User: This antibody Fv covers a mostly helical face of the Smr domain of human NEDD4-binding protein 2. What is that surface like?

Target: LDLHGLHVDEALEHLMRVLEKKTEEFKQNGGKPYLSVITGRGNHSQGGVARIKPAVIKYLISHSFRFSEIKPGCLKVMLK

Starting Fv: VH: QVQLVQSGAEVKKPGASVKVSCKAFGYTFTRSLIHWVRQAPGQGLEWVGWINGKKGVTNYAQKFQGRVTMTRDTSISTAYMELSRLRSDDTAVYYCARQPFTNLIMDIWGQGTMVTVSS VL: DIQMTQSPSSVSASVGDRVTIACRASESIIDFLNWYQQRPGKAPQLLIYAASSLESGVPSRFSGSGSGTDFTLTINSLQPEDFATYYCQQSYLLTDTFGGGTKLEIK

Here is the predicted structure of the unmutated complex.
């Protein structure tokens, strides 16, 4: 899921929708036990990109998702 | 239309506990955090913590760790904040405020609940 | 927890004046800063989010600026309804601490 370049509210809306869908799909059918989420590396010339990562992390923690940053600007989110 | 309605004023003695309720109307309670924010008389706003309306996950300001418990009942769209071992400097108006999952703002506030702690 | 420092703690001004209120974070919060207005006896109301974005229905005489640790709320051409207390609040990661407030009083 690529969220870079979005406004924070758009990014969170997409994140919520996709996580709900992917969690339900994994629960019913299995498949990949994770979702890759691209937040971007925080380039000031692209507006908004630097802001997405903290907002996504708050969303994930407040919903009890486990995650790790596998490289700068990319989170691996477990679909428990 | 969208509103948060809090329980009525409380008077407590030092050492007691208080539990304040915050009932949501006009929106999907399970798509938001509920924050608790207090304001002592003549003082500024002080963030107490938040609860996830869907998951029940909480985060508290360090000052309140060990004394505050936030819960919710999704069947009646209600959040609760309980503060224990009350002391006189806990006297304040306690607000609840909504943060939708899709933003980072407290956009709707309850009317506030006055809690008075007096010997 | 991130400490938020507001200045001044109070200001006296006249209708039509321009007022500037400062807010400083103890560490970078990028632009994750909101401004609230509180009238006496009322709950706070959101004015500005993301440092500089006006909430719907907020008059354009309000503006916000800054990023990192230093932020400013400016009110151009004060109106009678603007005499209130103003708070900054950070929304960076898991905590949501407020500044100490700035009381704006009529001169």
């Amino acid at each position: 899921l690529d969220l870079h370049g979005l406004h924070v509210d758009e990014a969170l809306e997409h994140l919520m929708r996709v996580l709900e869908k992917k969690t339900e799909e994994f629960k019913q059918n299995g498949g990949k036990p994770y979702l890759s989420v691209i937040t971007g590396r925080g380039n000031h010339s692209q507006g908004g990109v630097a802001r997405i990562k903290p907002a996504v992390i708050k969303y994930l923690i407040s919903h009890s998702f486990r995650f790790s940053e596998i490289k700068p600007g990319c989170l691996k989110v477990m679909l428990k | 239309q969208v509103q948060l309605v809090q329980s009525g004023a409380e008077v407590k003695k030092p050492g007691a506990s208080v539990k304040v309720s915050c009932k949501a109307f006009g929106y999907t309670f399970t798509r938001s955090l509920i924050h608790w924010v207090r304001q002592a008389p003549g003082q500024g706003l002080e963030w107490v913590g938040w609860i996830n309306g869907k998951k029940g996950v909480t985060n508290y300001a360090q000052k309140f760790q060990g004394r505050v418990t936030m819960t919710r009942d999704t069947s009646i769209s209600t959040a609760y904040m309980e503060l224990s071992r009350l002391r006189s400097d806990d006297t304040a108006v306690y607000y609840c405020a909504r943060q939708p999952f899709t933003n980072l703002i407290m956009d709707i506030w309850g009317q506030g609940t006055m809690v008075t702690v007096s010997s | 927890d991130i400490q938020m420092t507001q200045s001044p703690s109070s200001v006296s001004a006249s209708v039509g004046d321009r007022v500037t209120i400062a807010c400083r974070a103890s560490e970078s919060i990028i632009d994750f800063l909101n401004w609230y207005q509180q009238r006496p006896g009322k709950a706070p109301q959101l004015l500005i989010y993301a440092a500089s974005s006006l909430e719907s229905g907020v008059p354009s005489r309000f503006s916000g600026s800054g990023s990192g640790t230093d932020f400013t709320l400016t009110i151009n051409s004060l109106q009678p309804e603007d005499f209130a207390t103003y708070y900054c609040q950070q929304s960076y990661l898991l905590t949501d601490t407020f500044g100490g407030g700035t009381k704006l009083e009529i001169k």

Expert: One stretch of the target mixes acidic D9, E13 and E20 with hydrophobic V8, L12 and M16. Another runs from R51 past P54 and K58 to S62 and H63. Numbering is sequential along each chain, and antibody residues are always marked heavy or light. All structures and changes in binding discussed here come from computation, and none is confirmed by measurement.

User: What does the first step, heavy K55Y+V57I, do?

Expert: It is expected to reduce affinity. In CDR-H2, heavy Y55 rests on target H63 as the lysine does, while heavy I57 shifts from S62 to H63 and S64. Heavy F101 also loses target M16, a hydrophobic contact whose loss may explain the cost. The starting design remains the current lead.

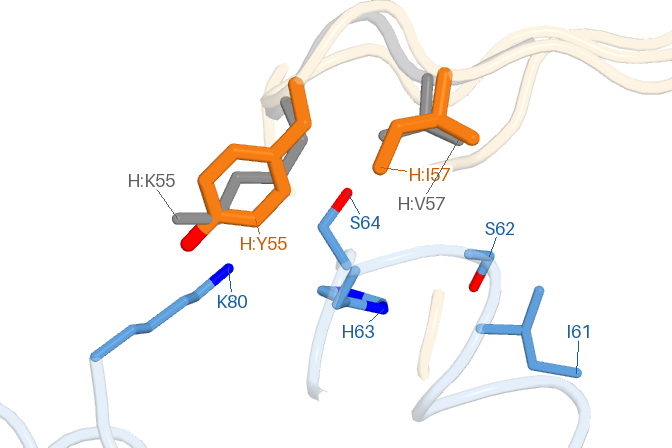
Heavy K55Y+V57I near target S62, H63 and S64, with old side chains gray, new ones orange and target residues blue. Only one of the repeated predictions is pictured each time, with dashes for its possible hydrogen bonds; the description keeps to bonds found in a majority of the models.

User: And heavy V57Y with light L93E?

Expert: This pair comes out far behind in the prediction. In the current lead, heavy V57 touches target S62, and light L93 lies against P54 and I57. The mutant cannot be placed reliably, so its contacts offer no explanation.

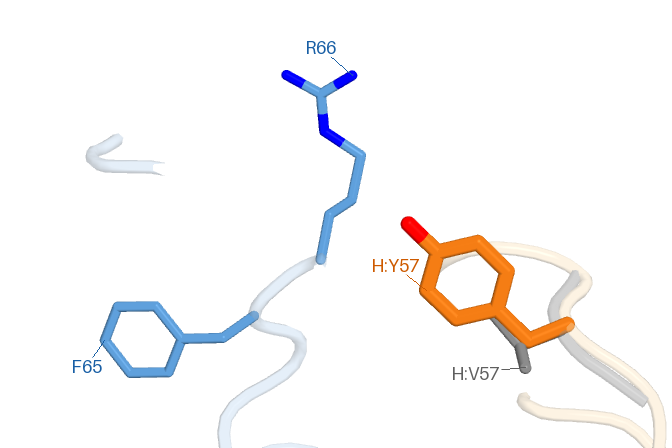
Heavy V57Y near target F65 and R66, with the old binder overlaid on the new pose.

User: What about light A50W+L93V?

Expert: It is predicted to be neutral and is not kept. The tryptophan reaches target V8 and R51, where alanine only grazes R51, but the shorter valine gives up P54 and I57. Heavy R31 also trades its salt bridge from target E20 to E13. Gains and losses plausibly cancel.

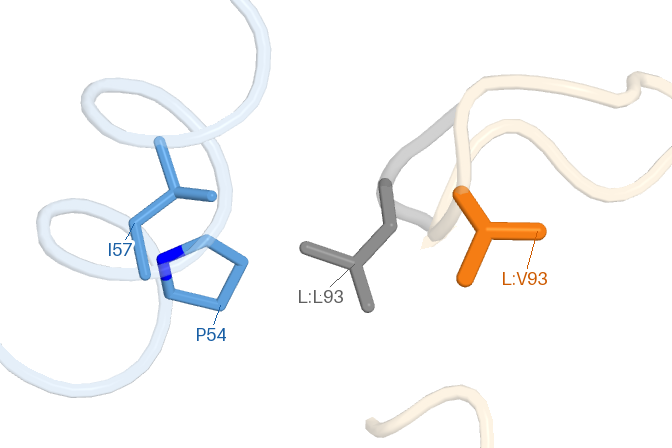
Light L93V beside target P54 and I57.

User: How does heavy K55Y fare with light Y92F?

Expert: It probably comes out behind in the prediction, so the current lead stands. Heavy Y55 keeps target H63 and adds K80, and light F92 covers P54 as the tyrosine does. These contacts show no obvious reason for a decline.

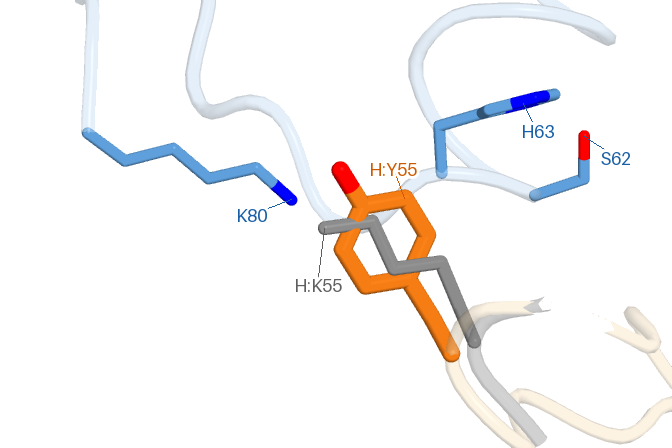
Heavy K55Y beside target S62, H63 and K80.

User: What happens with heavy R31F+W50Y?

Expert: The step is computed to be strongly unfavorable, with no dependable bound structure. Phenylalanine cannot reproduce the salt bridge from heavy R31 to target E20, and tyrosine offers S62 a smaller ring than heavy W50. Either could matter.

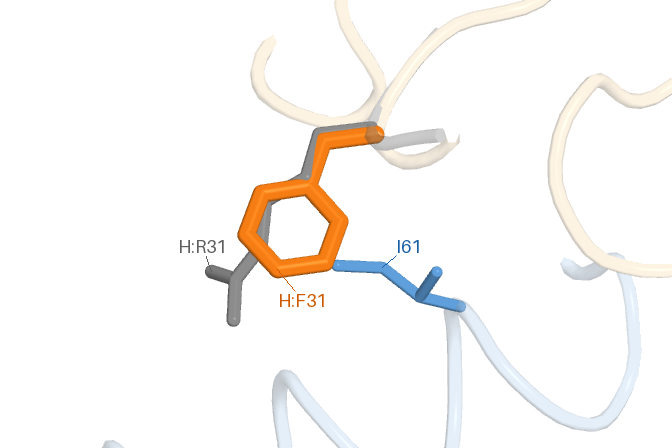
Heavy R31F near target I61, with the old binder overlaid on the new pose.

User: And heavy L33Y+V57I with light L93S+D96Y?

Expert: These are expected to reduce affinity sharply, and the binding mode becomes uncertain. One suspect is the removal of light D96, whose carboxylate pairs with target K58, but four simultaneous mutations leave the cause open.

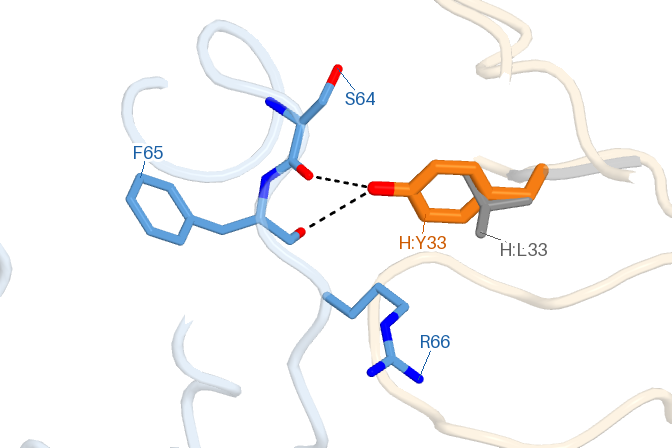
Heavy L33Y near target S64, F65 and R66, with the old binder overlaid on the new pose.

User: What does heavy L33D+W50N+N52H+V57T give?

Expert: It is predicted to be highly deleterious. All four original residues gather around target S62, with heavy N52 hydrogen bonding to its backbone. The mutant has no trustworthy placement, perhaps because smaller, polar groups replace much of the packing there.

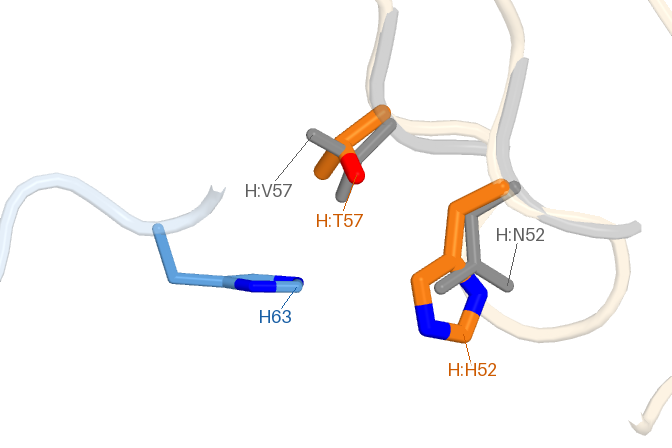
Heavy N52H+V57T near target H63, with the old binder overlaid on the new pose.

User: How about heavy L33Y+N103R?

Expert: This is expected to enhance affinity and becomes the current lead. Heavy L33 only brushes target K58 and S62, whereas tyrosine lies against S62 and H63 and hydrogen bonds to S62. In CDR-H3, heavy N103 hardly reaches target L12, but the longer, positive arginine forms a salt bridge with D9. Nearby, heavy N52 gains a hydrogen bond to target H63, and heavy L104 meets L12. Both mutations turn marginal contacts into specific ones, so neither can take sole credit.

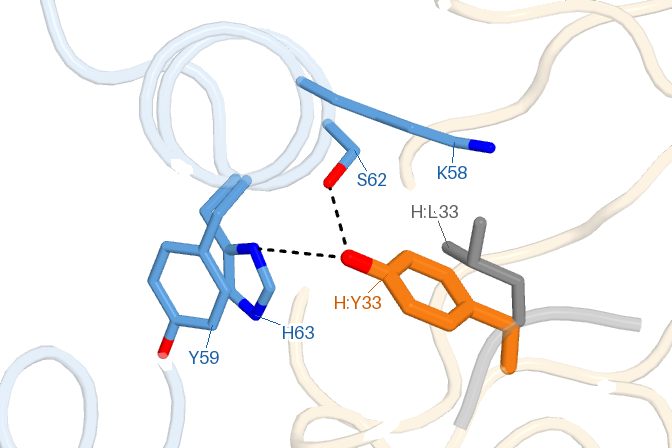
Heavy L33Y among target K58, Y59, S62 and H63.

User: On that background, what do heavy K55Y and light S53N do?

Expert: They come out about level in the prediction and are not retained. Heavy Y55 again adds target K80 to its H63 contact, while light position 53 has no lasting contact either way. Elsewhere, added packing on target K58 may offset a lost hydrogen bond to it.

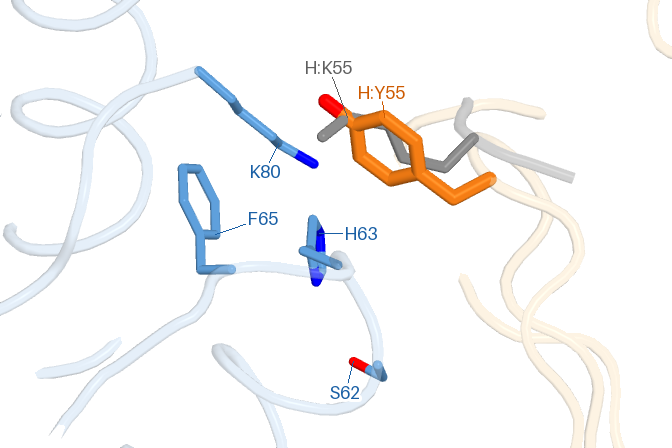
Heavy K55Y with target S62, H63, F65 and K80.

User: And light F32Y+Y92M+L93Y+D96F?

Expert: The set is computed to be very unfavorable, leaving no credible pose. The original residues engage target R51, A55, P54 and K58. Once more an aromatic ring replaces the acid at light 96, which suggests, without proving, that target K58 needs a charged partner.

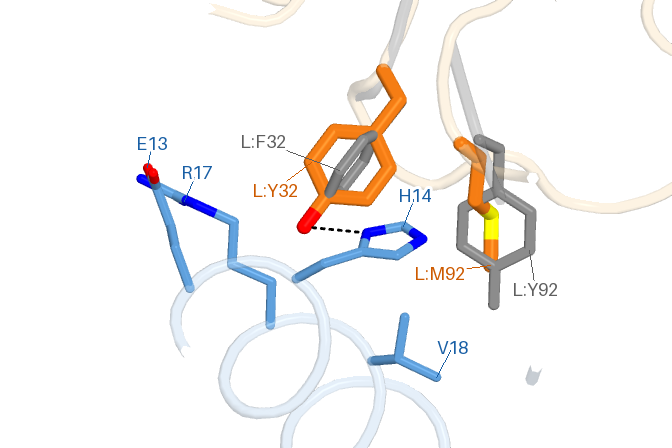
Light F32Y+Y92M near target E13, H14, R17 and V18, with the old binder overlaid on the new pose.

User: What about heavy W50L+N52S+F101H with light Y92F?

Expert: That falls far behind in the prediction, and its contacts cannot be read reliably. In the current lead, heavy W50 and N52 hold target S62, and heavy F101 spans M16 and H63. Smaller or more polar replacements may fill this region poorly.

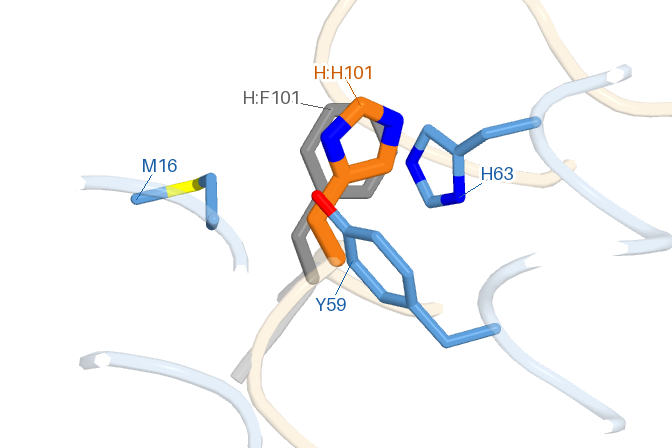
Heavy F101H beside target M16, Y59 and H63.

User: How does heavy R31K+W50Q compare?

Expert: It is predicted to be deleterious. Lysine keeps the charge but only skims target E20, losing arginine's salt bridge and its packing on M16. Glutamine scarcely reaches target S62, and light D31 loses its salt bridge to R51. Reach and bulk seem to count at these heavy positions.

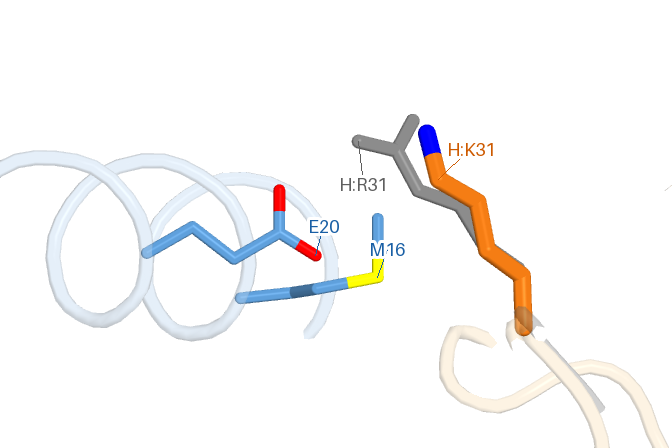
Heavy R31K beside target M16 and E20.

User: And heavy T28R+T102S+R103S with light I30Y?

Expert: Affinity is expected to drop greatly, with no well-defined complex. Serine cannot maintain the salt bridge from heavy R103 to target D9, and it lacks the methyl of heavy T102, which sits against E13 and M16. The other two positions have little contact beforehand, though their added bulk could also interfere.

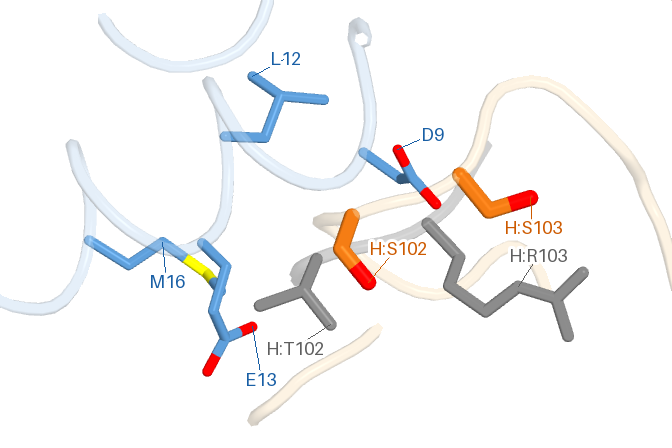
Heavy T102S+R103S with target D9, L12, E13 and M16.

User: What follows from heavy N52L+K55R+R103K with light F32E?

Expert: This is computed to be strongly unfavorable, and the pose is unresolved. Leucine's side chain cannot make the hydrogen bonds of heavy N52 to target S62 and H63, and glutamate removes the light F32 ring from R51 and A55. Both are plausible causes, but neither is isolated.

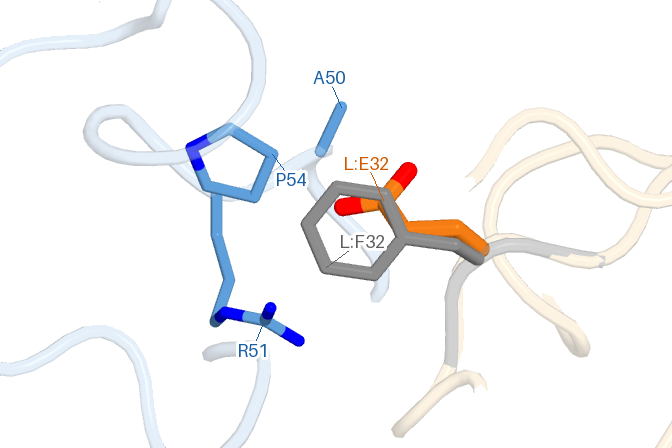
Light F32E near target A50, R51 and P54, with the old binder overlaid on the new pose.

User: What about heavy V57I with light L93S?

Expert: The pair comes out ahead in the prediction and joins the current lead. The larger heavy I57 touches target H63 and S64 instead of S62. Light S93 keeps the hydrogen bond to target K58, which uses the binder's backbone and so needs no leucine. Heavy Y33 loses its hydrogen bond to S62, so the contacts only partly explain the gain. Both mutations also appear in earlier losing steps, suggesting that context matters.

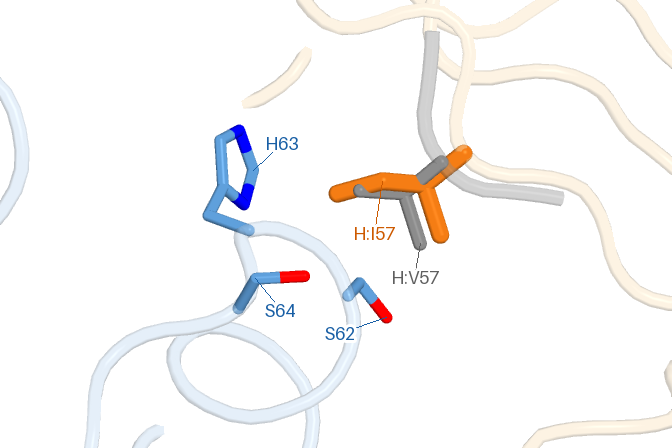
Heavy V57I beside target S62, H63 and S64.

User: And heavy K55Y+T58I with light E55F+Y92F?

Expert: This step is predicted to be neutral, leaving the current lead unchanged. Heavy Y55 exchanges lysine's hydrogen bond to the target H63 backbone for contact with K80, and light F92 stays on P54. The other two positions make no steady contact. Heavy Y33 regains its hydrogen bond to target S62, while it and heavy N52 lose theirs to H63.

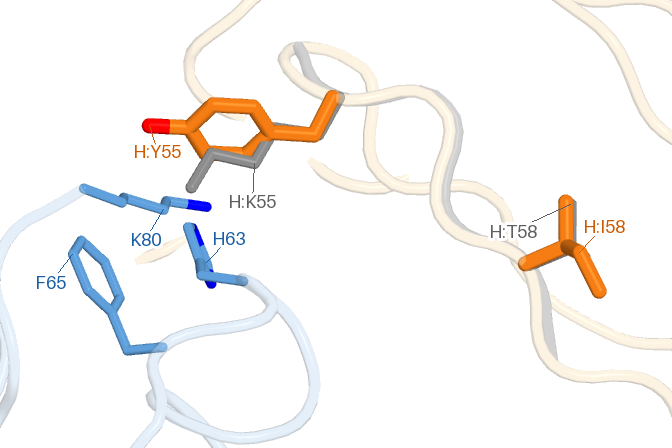
Heavy K55Y+T58I with target H63, F65 and K80.

User: How does heavy K55Y do with light Y92F+T95S+D96E?

Expert: It is computed to be slightly favorable, and all four mutations carry forward. Heavy Y55 and light F92 make the same contacts as in the previous step, and light position 95 stays off the target. Light E96 preserves the salt bridge to target K58 with a longer side chain. That reach may help, but the contacts do not single out a cause.

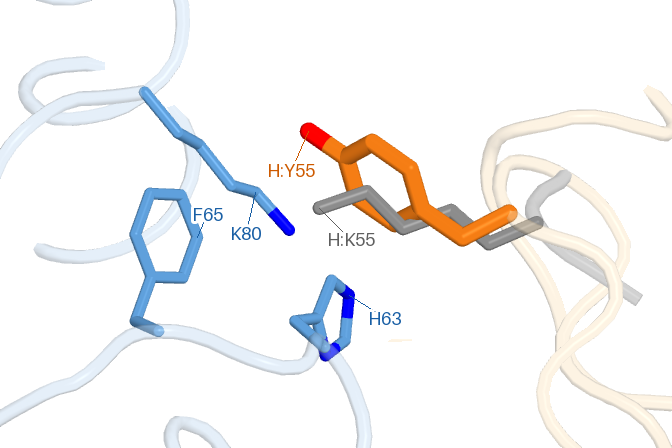
Heavy K55Y beside target H63, F65 and K80.

User: What does heavy N52Q+T102V do?

Expert: It is expected to reduce affinity and is dropped. Valine adds target L12 to threonine's contacts with E13 and M16, but the longer glutamine bonds to H63 instead of the S62 backbone. Heavy Y33 also loses its hydrogen bond to S62, and heavy R31 comes off M16. These losses may outweigh the extra packing.

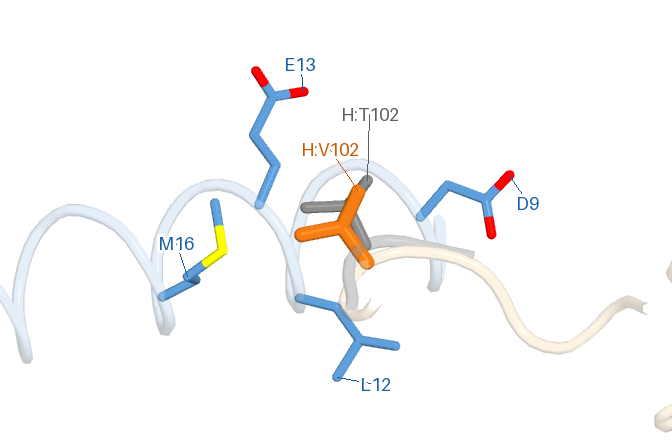
Heavy T102V among target D9, L12, E13 and M16.

User: Which design is best overall?

Expert: The one carrying heavy L33Y+K55Y+V57I+N103R and light Y92F+L93S+T95S+D96E. It comes out far ahead of the start in the prediction, with a confidently modelled interface.

Final Fv: VH: QVQLVQSGAEVKKPGASVKVSCKAFGYTFTRSYIHWVRQAPGQGLEWVGWINGKYGITNYAQKFQGRVTMTRDTSISTAYMELSRLRSDDTAVYYCARQPFTRLIMDIWGQGTMVTVSS VL: DIQMTQSPSSVSASVGDRVTIACRASESIIDFLNWYQQRPGKAPQLLIYAASSLESGVPSRFSGSGSGTDFTLTINSLQPEDFATYYCQQSFSLSETFGGGTKLEIK

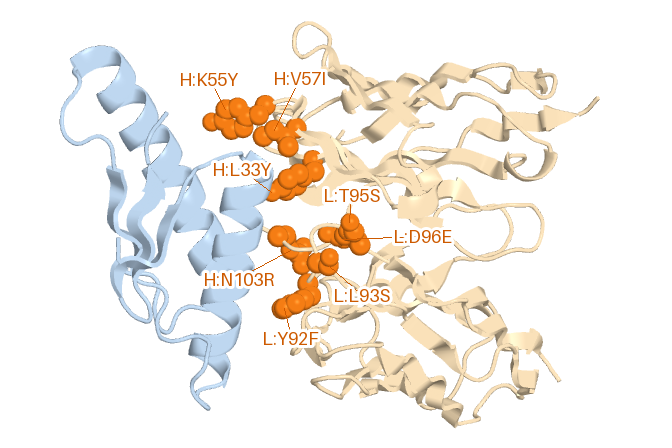
The final complex, with the target pale blue, the binder pale orange and side chains that differ from the start as orange spheres.

User: So what does this target want from a binder?

Expert: The predictions favor partners for its charges: arginines at heavy 31 and 103 for target E20 and D9, and acids at light 31 and 96 for target R51 and K58. Around target S62 and H63, they favor packing from heavy Y33, W50 and I57, with hydrogen bonds from heavy Y33 and the short amide of heavy N52. Heavy F101, T102 and L104 cover the target's hydrophobic V8, L12 and M16, while aromatic rings at light 32 and 92 cover R51, A55 and P54.

Heavy 55 accommodates lysine or tyrosine, and light 93 can be small. The predictions disfavor combinations that put an aromatic at light 96, shrink heavy W50, or replace heavy R31, N52 or R103. Since every step changes several residues, each of these single-position preferences remains an inference.